# Mutating a minibinder against a ToxN/AbiQ family toxin

Target sequence: MNKLKLYRVDVNYIKYLYSFDNKVQYNKEQKDEYTRKRPYLGVVLQVNEFEYFVPLEHPREAHQKMKDNIYILKIHNGKYGILGFNNMIPIKREELIEFNINNENKKYRQILISQYHFCNKHIKEIQERALKTYEKSTKNNFFKKICCDFKTLEEKSKDYCKSKCE

Starting binder, 72 residues: NEEDTILTSEQLKRKVKTFYEAAKASGRDDLENVIIMLILRLKDLRKGRQAPKEVVEELLKEMKEALKEVEK

Computed backbone of the complex, before any changes:
């Protein structure tokens, strides 16, 4: 059975991508620890050598108000958050950090388990929505505005080297 | 610099509500979702501290640009 996995991502890589595209999930006004702790789910899409990962949102009440659309997937009708494919990013394997949900506090762990199980039961739909979001991002004006600039991020991902980030 | 802060907490709350109501009235579910996501991002930026002016302005600009899809 194919599996989606949860990862964290090297914060310097996230900051690097954000410098080219503010649709990348990063908040420079918060401690980097918040960005460092953000889980990503993948691989949801592969385009050539690029593997895409989608940020996993912590549940908010407003997620339940959201309507269905190709660029998101509501987890248990939004009770356990959403996947926003418009914010997915290409991540090299070397930038991924293993994420053991058992090390998290009980309340957060229970949320993550629910999200993980739901997502793995809906892999085909996740992959389909990721692909359609990617395709629409260059062809549809609304998607162009809301999505990461996937082609630019792919180029910058290839250019990234930890020794260049001082 | 507090003088560079565009909006007070109450002014921002009202502006955000106006954007949300406009999105809801449009009947476009995709637009409503985007406005909700931007509102949540703005709330996170303000958690425990005052966000810099340019960050708040950028998010408000994104909401305004998203709403222009309704006006054509």
């Amino acid at each position: 059975m194919n599996k989606l996995k949860l990862y964290r991502v090297d914060v310097n890589y996230i900051k690097y991508l954000y410098s080219f595209d503010n649709k990348v999930q990063y908040n420079k006004e918060q401690k980097d620890e918040y960005t460092r702790k953000r889980p990503y789910l993948g691989v949801v899409l592969q385009v050539n050598e690029f593997e895409y990962f989608v940020p996993l949102e912590h549940p908010r009440e407003a997620h339940q108000k959201m309507k269905d659309n190709i660029y998101i997937l509501k987890i248990h009708n939004g009770k356990y958050g959403i996947l926003g494919f418009n914010n997915m990013i290409p991540i090299k394997r070397e930038e991924l950090i293993e994420f053991n949900i058992n090390n998290e506090n009980k309340k957060y762990r229970q949320i993550l388990i629910s999200q993980y199980h739901f997502c793995n039961k809906h892999i085909k739909e996740i992959q389909e929505r990721a692909l359609k979001t990617y395709e629409k991002s260059t062809k549809n004006n609304f998607f162009k505005k809301i999505c990461c600039d996937f082609k630019t991020l792919e180029e910058k991902s290839k250019d990234y080297c930890k020794s260049k980030c001082e | 610099n507090e003088e560079d802060t565009i909006l007070t907490s109450e002014q921002l709350k009202r502006k955000v509500k106006t954007f949300y109501e406009a999105a809801k009235a449009s009947g476009r579910d995709d637009l409503e979702n985007v406005i909700i996501m931007l509102i949540l991002r703005l709330k996170d930026l303000r958690k425990g501290r005052q966000a810099p002016k340019e960050v708040v302005e950028e998010l408000l600009k994104e909401m305004k640009e998203a709403l222009k899809e309704v006006e054509k």

The target was a type III toxin-antitoxin system toxin of the ToxN/AbiQ family, from Bacillota. Its site combined nonpolar and aromatic side chains (M66, Y71, F142, I146) with basic ones (R60, K65, K67) and a polar stretch from N22 to Q30. The binder approached mainly through its second helix.

Every structure and binding outcome here was computed, and nothing was measured. Each candidate was made from the best design so far, called the reference, and compared with it.

## P to R at position 52

The candidate ranked about level with the reference, our starting design. In this binder loop, proline had rested against target E29, and arginine formed a salt bridge with it. Water competes for exposed charges, which may explain why the pairing earned nothing.

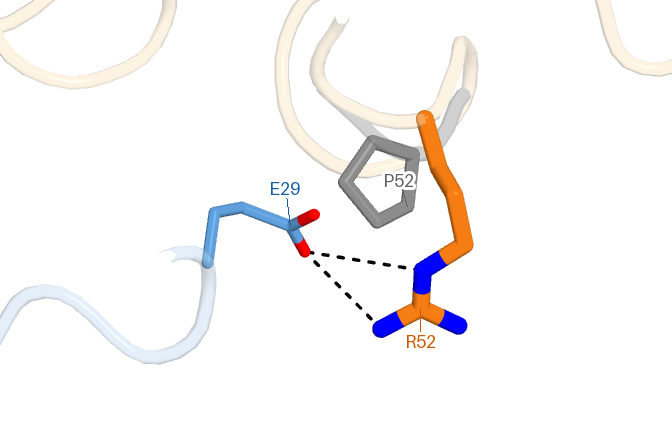
P to R at position 52 beside target E29, with the old side chain gray, the new one orange and target residues blue. In every panel, a dashed line is a polar contact in that particular model; the description keeps to bonds found in a majority of the models.

## R to Q at position 49

Predicted binding was essentially unchanged. Neither side chain at this loop position kept a steady hold on the target, so removing the charge broke no lasting interaction.

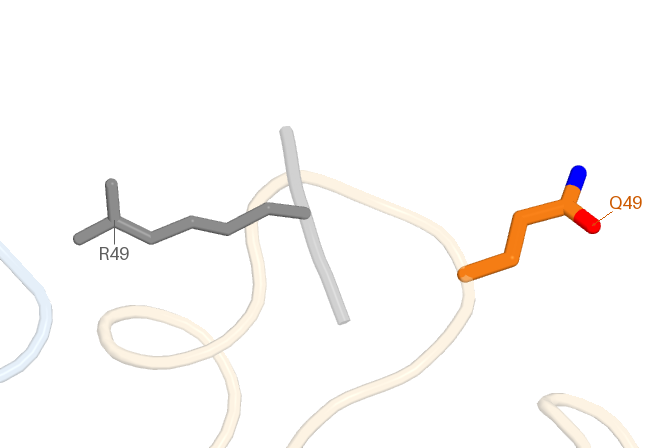
R to Q at position 49, with the old binder laid onto the new pose and no target residue near enough to draw.

## E to K at position 62

By the score, this was a tie. Glutamate on the third helix had hydrogen-bonded to target N22, whereas lysine only grazed it. That bond appeared dispensable.

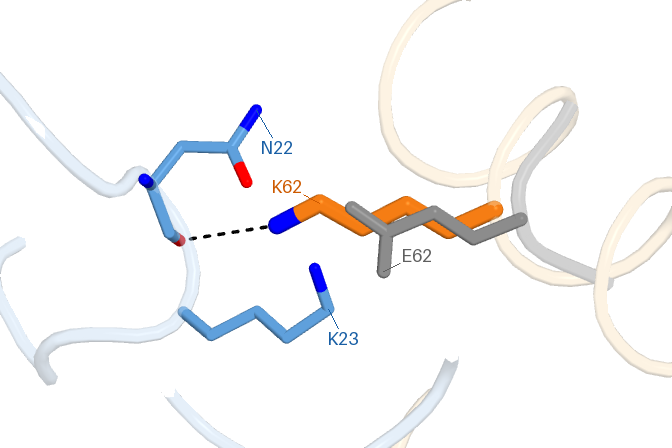
E to K at position 62, with target N22 and K23.

## R to G at position 49

The ranking hardly moved. Glycine, like arginine, made no lasting contact with the target, and the loop tolerated losing the whole side chain.

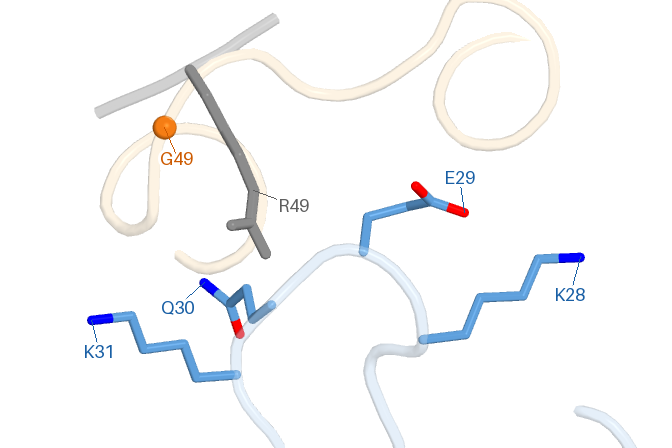
R to G at position 49, with target K28, E29, Q30 and K31.

## D to Q at position 44

No real change in binding was predicted. On the second helix, glutamine kept the backbone hydrogen bond to target Q30 but gave up the salt bridge to target R60. It hydrogen-bonded and packed with target Y34 instead, apparently an even exchange.

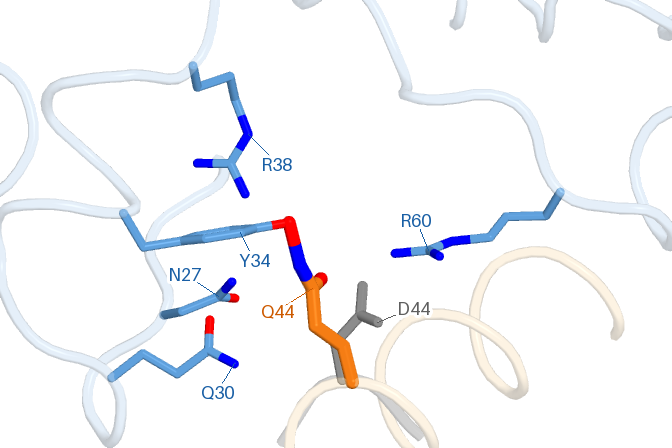
D to Q at position 44, with target Q30, Y34 and R60.

## V to L at position 34

This candidate also matched the reference. Valine on the second helix had lain against target Y71, F142 and I146. Leucine kept the last two and made a backbone hydrogen bond to Y71, while binder M37 lost its packing on that ring. Either greasy side chain seemed to suit the patch.

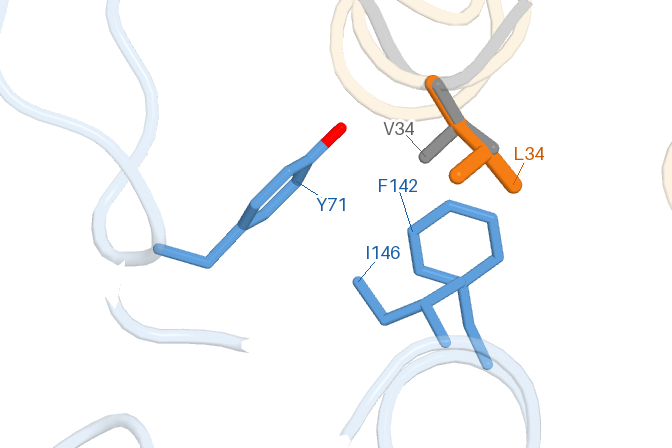
V to L at position 34, with target Y71, F142 and I146.

## L to D at position 40

The mutation was neutral by the score. Leucine on the second helix had touched target R60, A62 and H63. Aspartate retained the first two and added a salt bridge to R60, which perhaps offset the lost nonpolar surface.

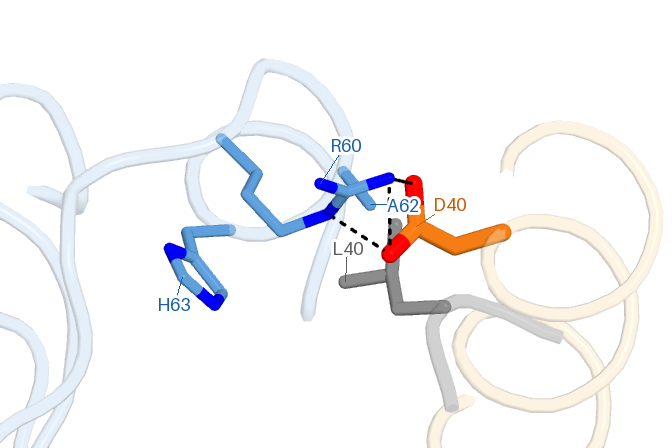
L to D at position 40, with target R60, A62 and H63.

## K to E at position 43

It ranked neither better nor worse. Lysine on the second helix had scarcely reached target R60, and glutamate formed a salt bridge with it. But binder K47 now sat near that same positive charge, and binder D44 lost its bond to target Q30, possibly cancelling the gain.

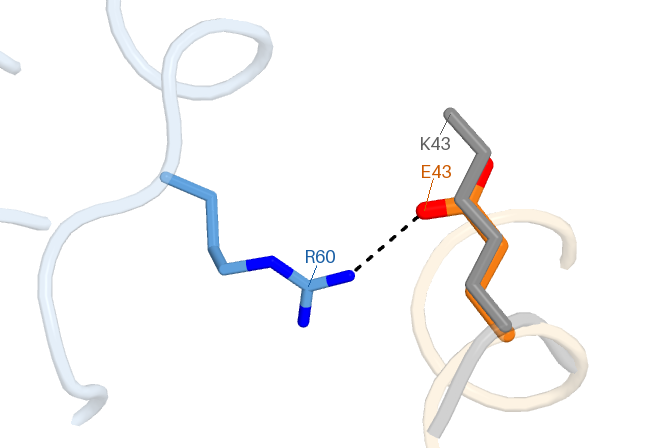
K to E at position 43, with target R60.

## P to Y at position 52

The candidate was inferior by the score. Proline had packed against target E29, but with tyrosine no reliable pose emerged. Since arginine had been tolerated, the bulky ring seemed a likelier culprit than the loss of proline.

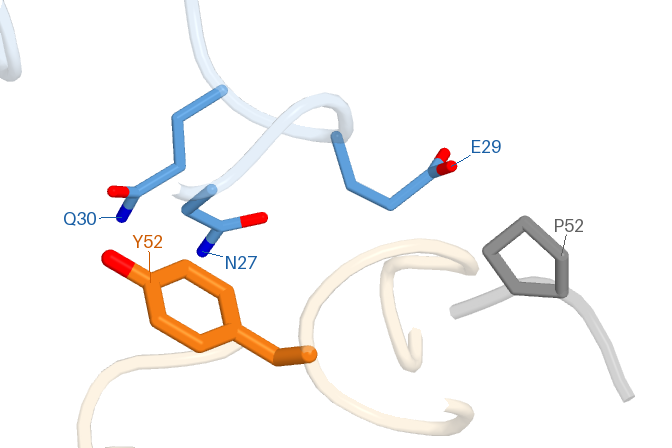
P to Y at position 52, laid onto the earlier design's pose, with target N27, E29 and Q30.

## G to Y at position 48

This mutation was predicted to boost binding and became the reference. Glycine at the end of the second helix had made no steady contact, whereas tyrosine packed against target N27. Binder Q50 also engaged target N27 and the K28 backbone, and binder N33 gained a hydrogen bond to target Y71, although some earlier contacts disappeared. The ring plausibly supplied surface where there had been none.

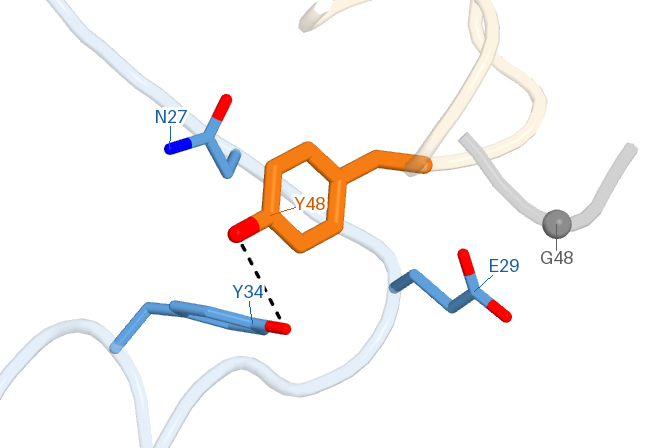
G to Y at position 48, with the old binder laid onto the new pose and target N27, E29 and Y34 drawn.

## L to A at position 40

Against the new reference, alanine ranked worse. Leucine had covered target R60 and A62, and the candidate could not be placed with confidence. A methyl group probably offered too little packing, without aspartate's compensating charge.

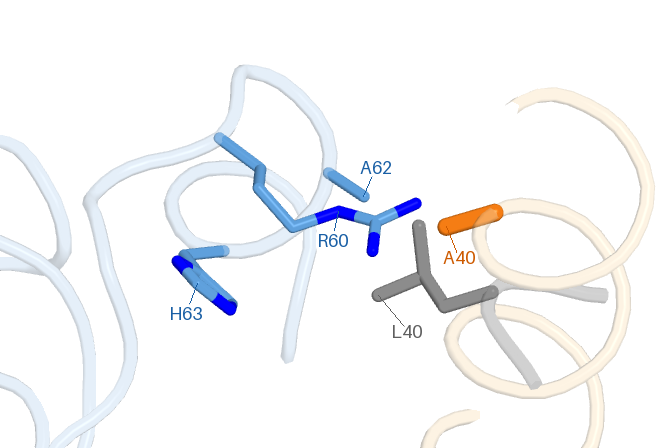
L to A at position 40, with target R60, A62 and H63.

## K to E at position 47

The charge reversal was predicted to diminish binding, and it left the pose uncertain. This lysine on the second helix had no stable target partner, so the contacts did not explain the loss.

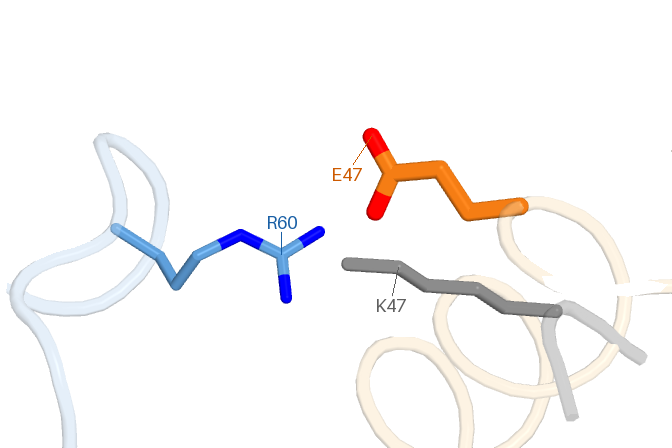
K to E at position 47, with target R60.

## R to G at position 49, with Y48 present

This time glycine was superior by the score, and it was carried forward. Arginine had only brushed target K28, and glycine held nothing itself. However, binder Y48 gained packing on target Q30, and binder Q50 a hydrogen bond to target N27. A more flexible loop may have let these neighbours settle, a benefit unseen before the tyrosine arrived.

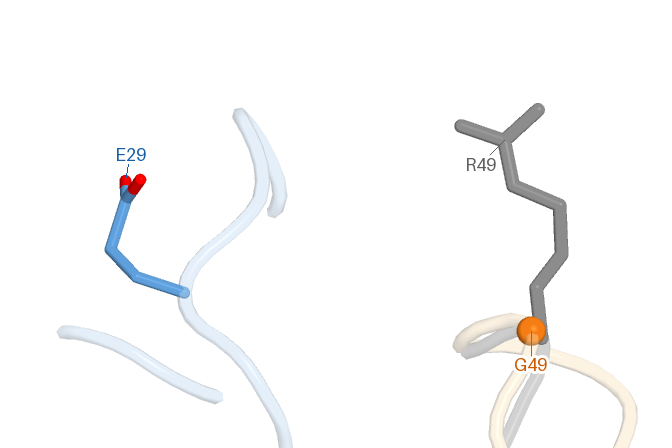
R to G at position 49, with target E29.

## N to E at position 33

The candidate ranked far worse. Asparagine on the second helix had packed against target M66 and K67 and hydrogen-bonded to the K67 backbone and Y71. Glutamate gave no trustworthy pose. An amide can both donate and accept hydrogen bonds, while a carboxylate only accepts and is costly to bury, which may account for the drop.

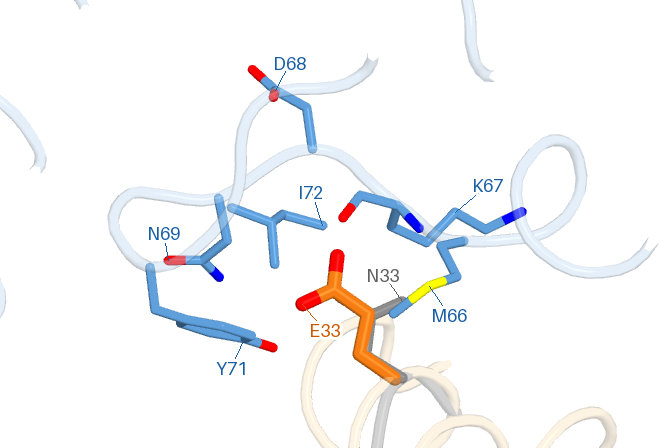
N to E at position 33, laid onto the earlier design's pose, with target M66, K67, N69 and Y71.

## L to I at position 40

Isoleucine was far inferior by the score. It kept leucine's packing on target R60 and A62 and added H63, but binder Y48 and Q50 let go of target N27. Branching near the backbone may have disturbed the helix's fit, though the local contacts alone did not explain so large a loss.

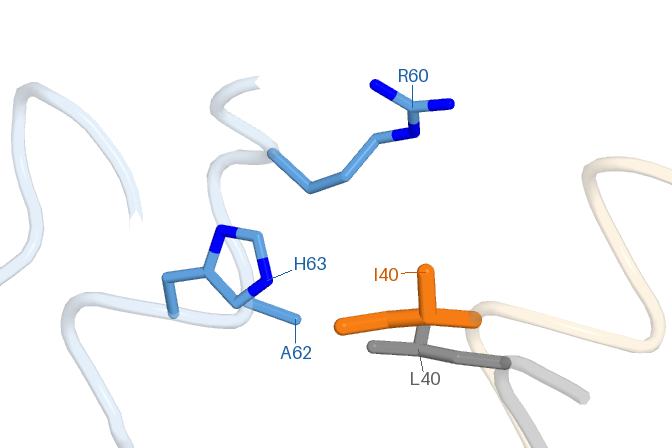
L to I at position 40, with target R60, A62 and H63.

## E to W at position 32

A large boost in binding was predicted, and this candidate became the reference. Glutamate, early in the second helix, had by now only skimmed target K65 and K67. Tryptophan packed against K67 and hydrogen-bonded to the K65 backbone, chemistry that suits an indole, with its broad face and NH donor.

The pose also shifted. Binder D4 and I6 reached target K28 and Y18, respectively, while binder Y48 left target N27. The gain may therefore have reflected both the local fit and the new seating.

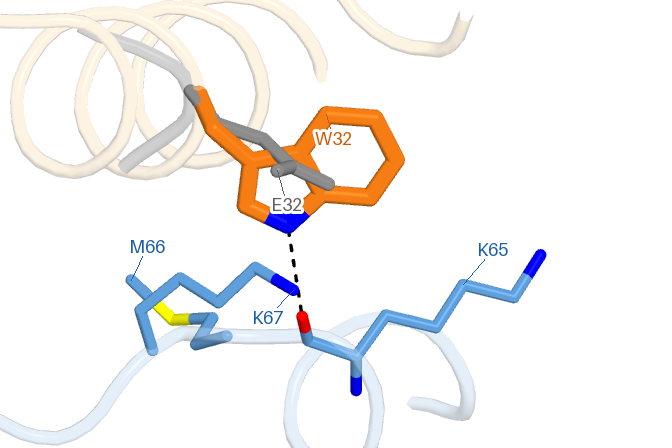
E to W at position 32, with target K65, M66 and K67.

## N to E at position 33, with W32 present

Predicted binding was again sharply diminished. Glutamate kept asparagine's contacts with target M66 and K67 and found a hydrogen bond to target N69, but lost both packing and hydrogen bonding with target Y71. This supported the inference that the spot preferred a compact, neutral amide.

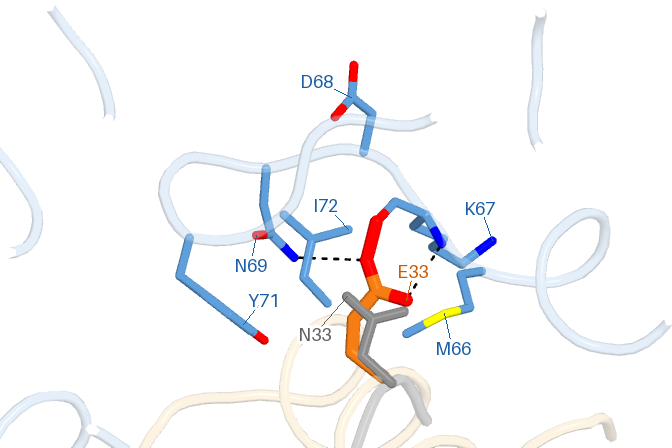
N to E at position 33, with target M66, K67, N69 and Y71.

## S to N at position 26

The two designs ranked alike. On the first helix, serine and asparagine both lay against target F142. Binder D4 and I6 lost their new contacts as binder T5 reached target Y18 and Y26, suggesting that the tail's exact grip mattered little.

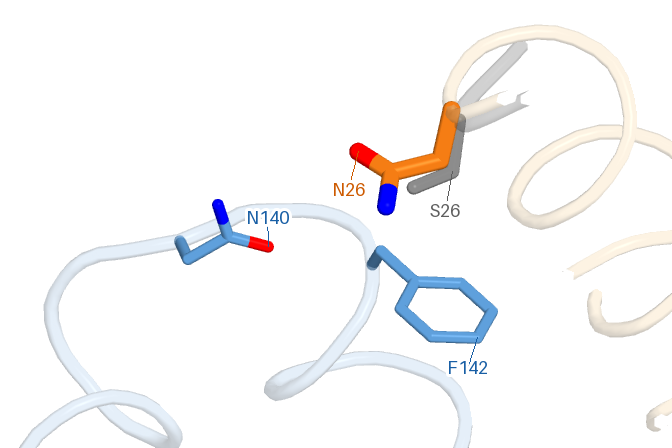
S to N at position 26, with target N140 and F142.

## I to V at position 36

The score left this candidate even with the reference. On the second helix, valine preserved isoleucine's packing against target A62 and M66 and lost only K65, a contact that seemed expendable.

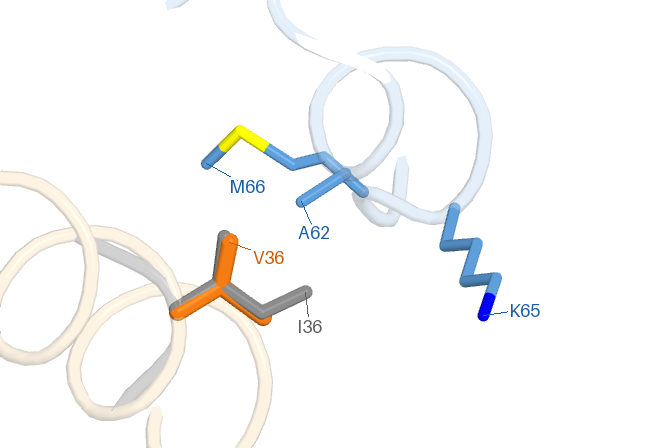
I to V at position 36, with target A62, K65 and M66.

## What the target wanted

The best design carried G to Y at position 48, R to G at position 49 and E to W at position 32. It ranked far better than the start, with a confidently predicted interface.

Final binder: NEEDTILTSEQLKRKVKTFYEAAKASGRDDLWNVIIMLILRLKDLRKYGQAPKEVVEELLKEMKEALKEVEK

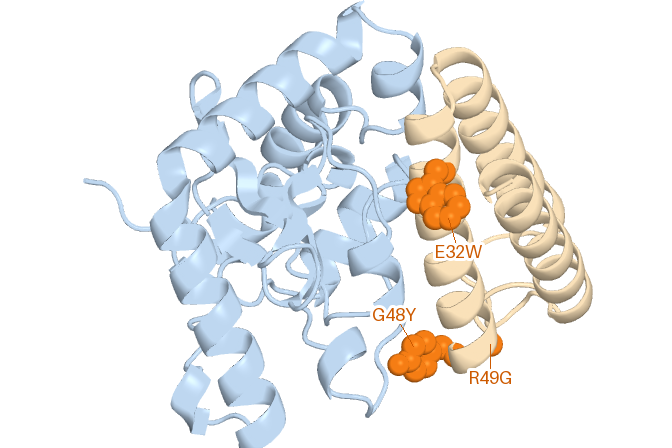
The final complex, with the target pale blue, the binder pale orange and side chains that differ from the start as orange spheres.

The predictions favored a second helix anchored at both ends by aromatics. Binder W32 lay against target K67, and binder Y48, helped by glycine at 49, finished against target Q30, D32 and T35. Between them, the binder needed its neutral amide at 33 for the target's K67 backbone and Y71. Leucine suited position 40, against target R60 and A62, though aspartate had been tolerated in the starting design.

Nonpolar binder residues at 34, 36 and 37 covered target F142, M66 and Y71, with some latitude in size at 34 and 36. The first helix added packing around target F142, K145 and I146. Lysine was worth keeping at binder position 47, where it ended in a salt bridge with target D32.

The predictions argued against glutamate at binder positions 33 and 47, alanine or isoleucine at 40, and tyrosine at 52. Added salt bridges brought no clear gain. Above all, they favored aromatic side chains at 32 and 48, where the binder had been making little or no contact.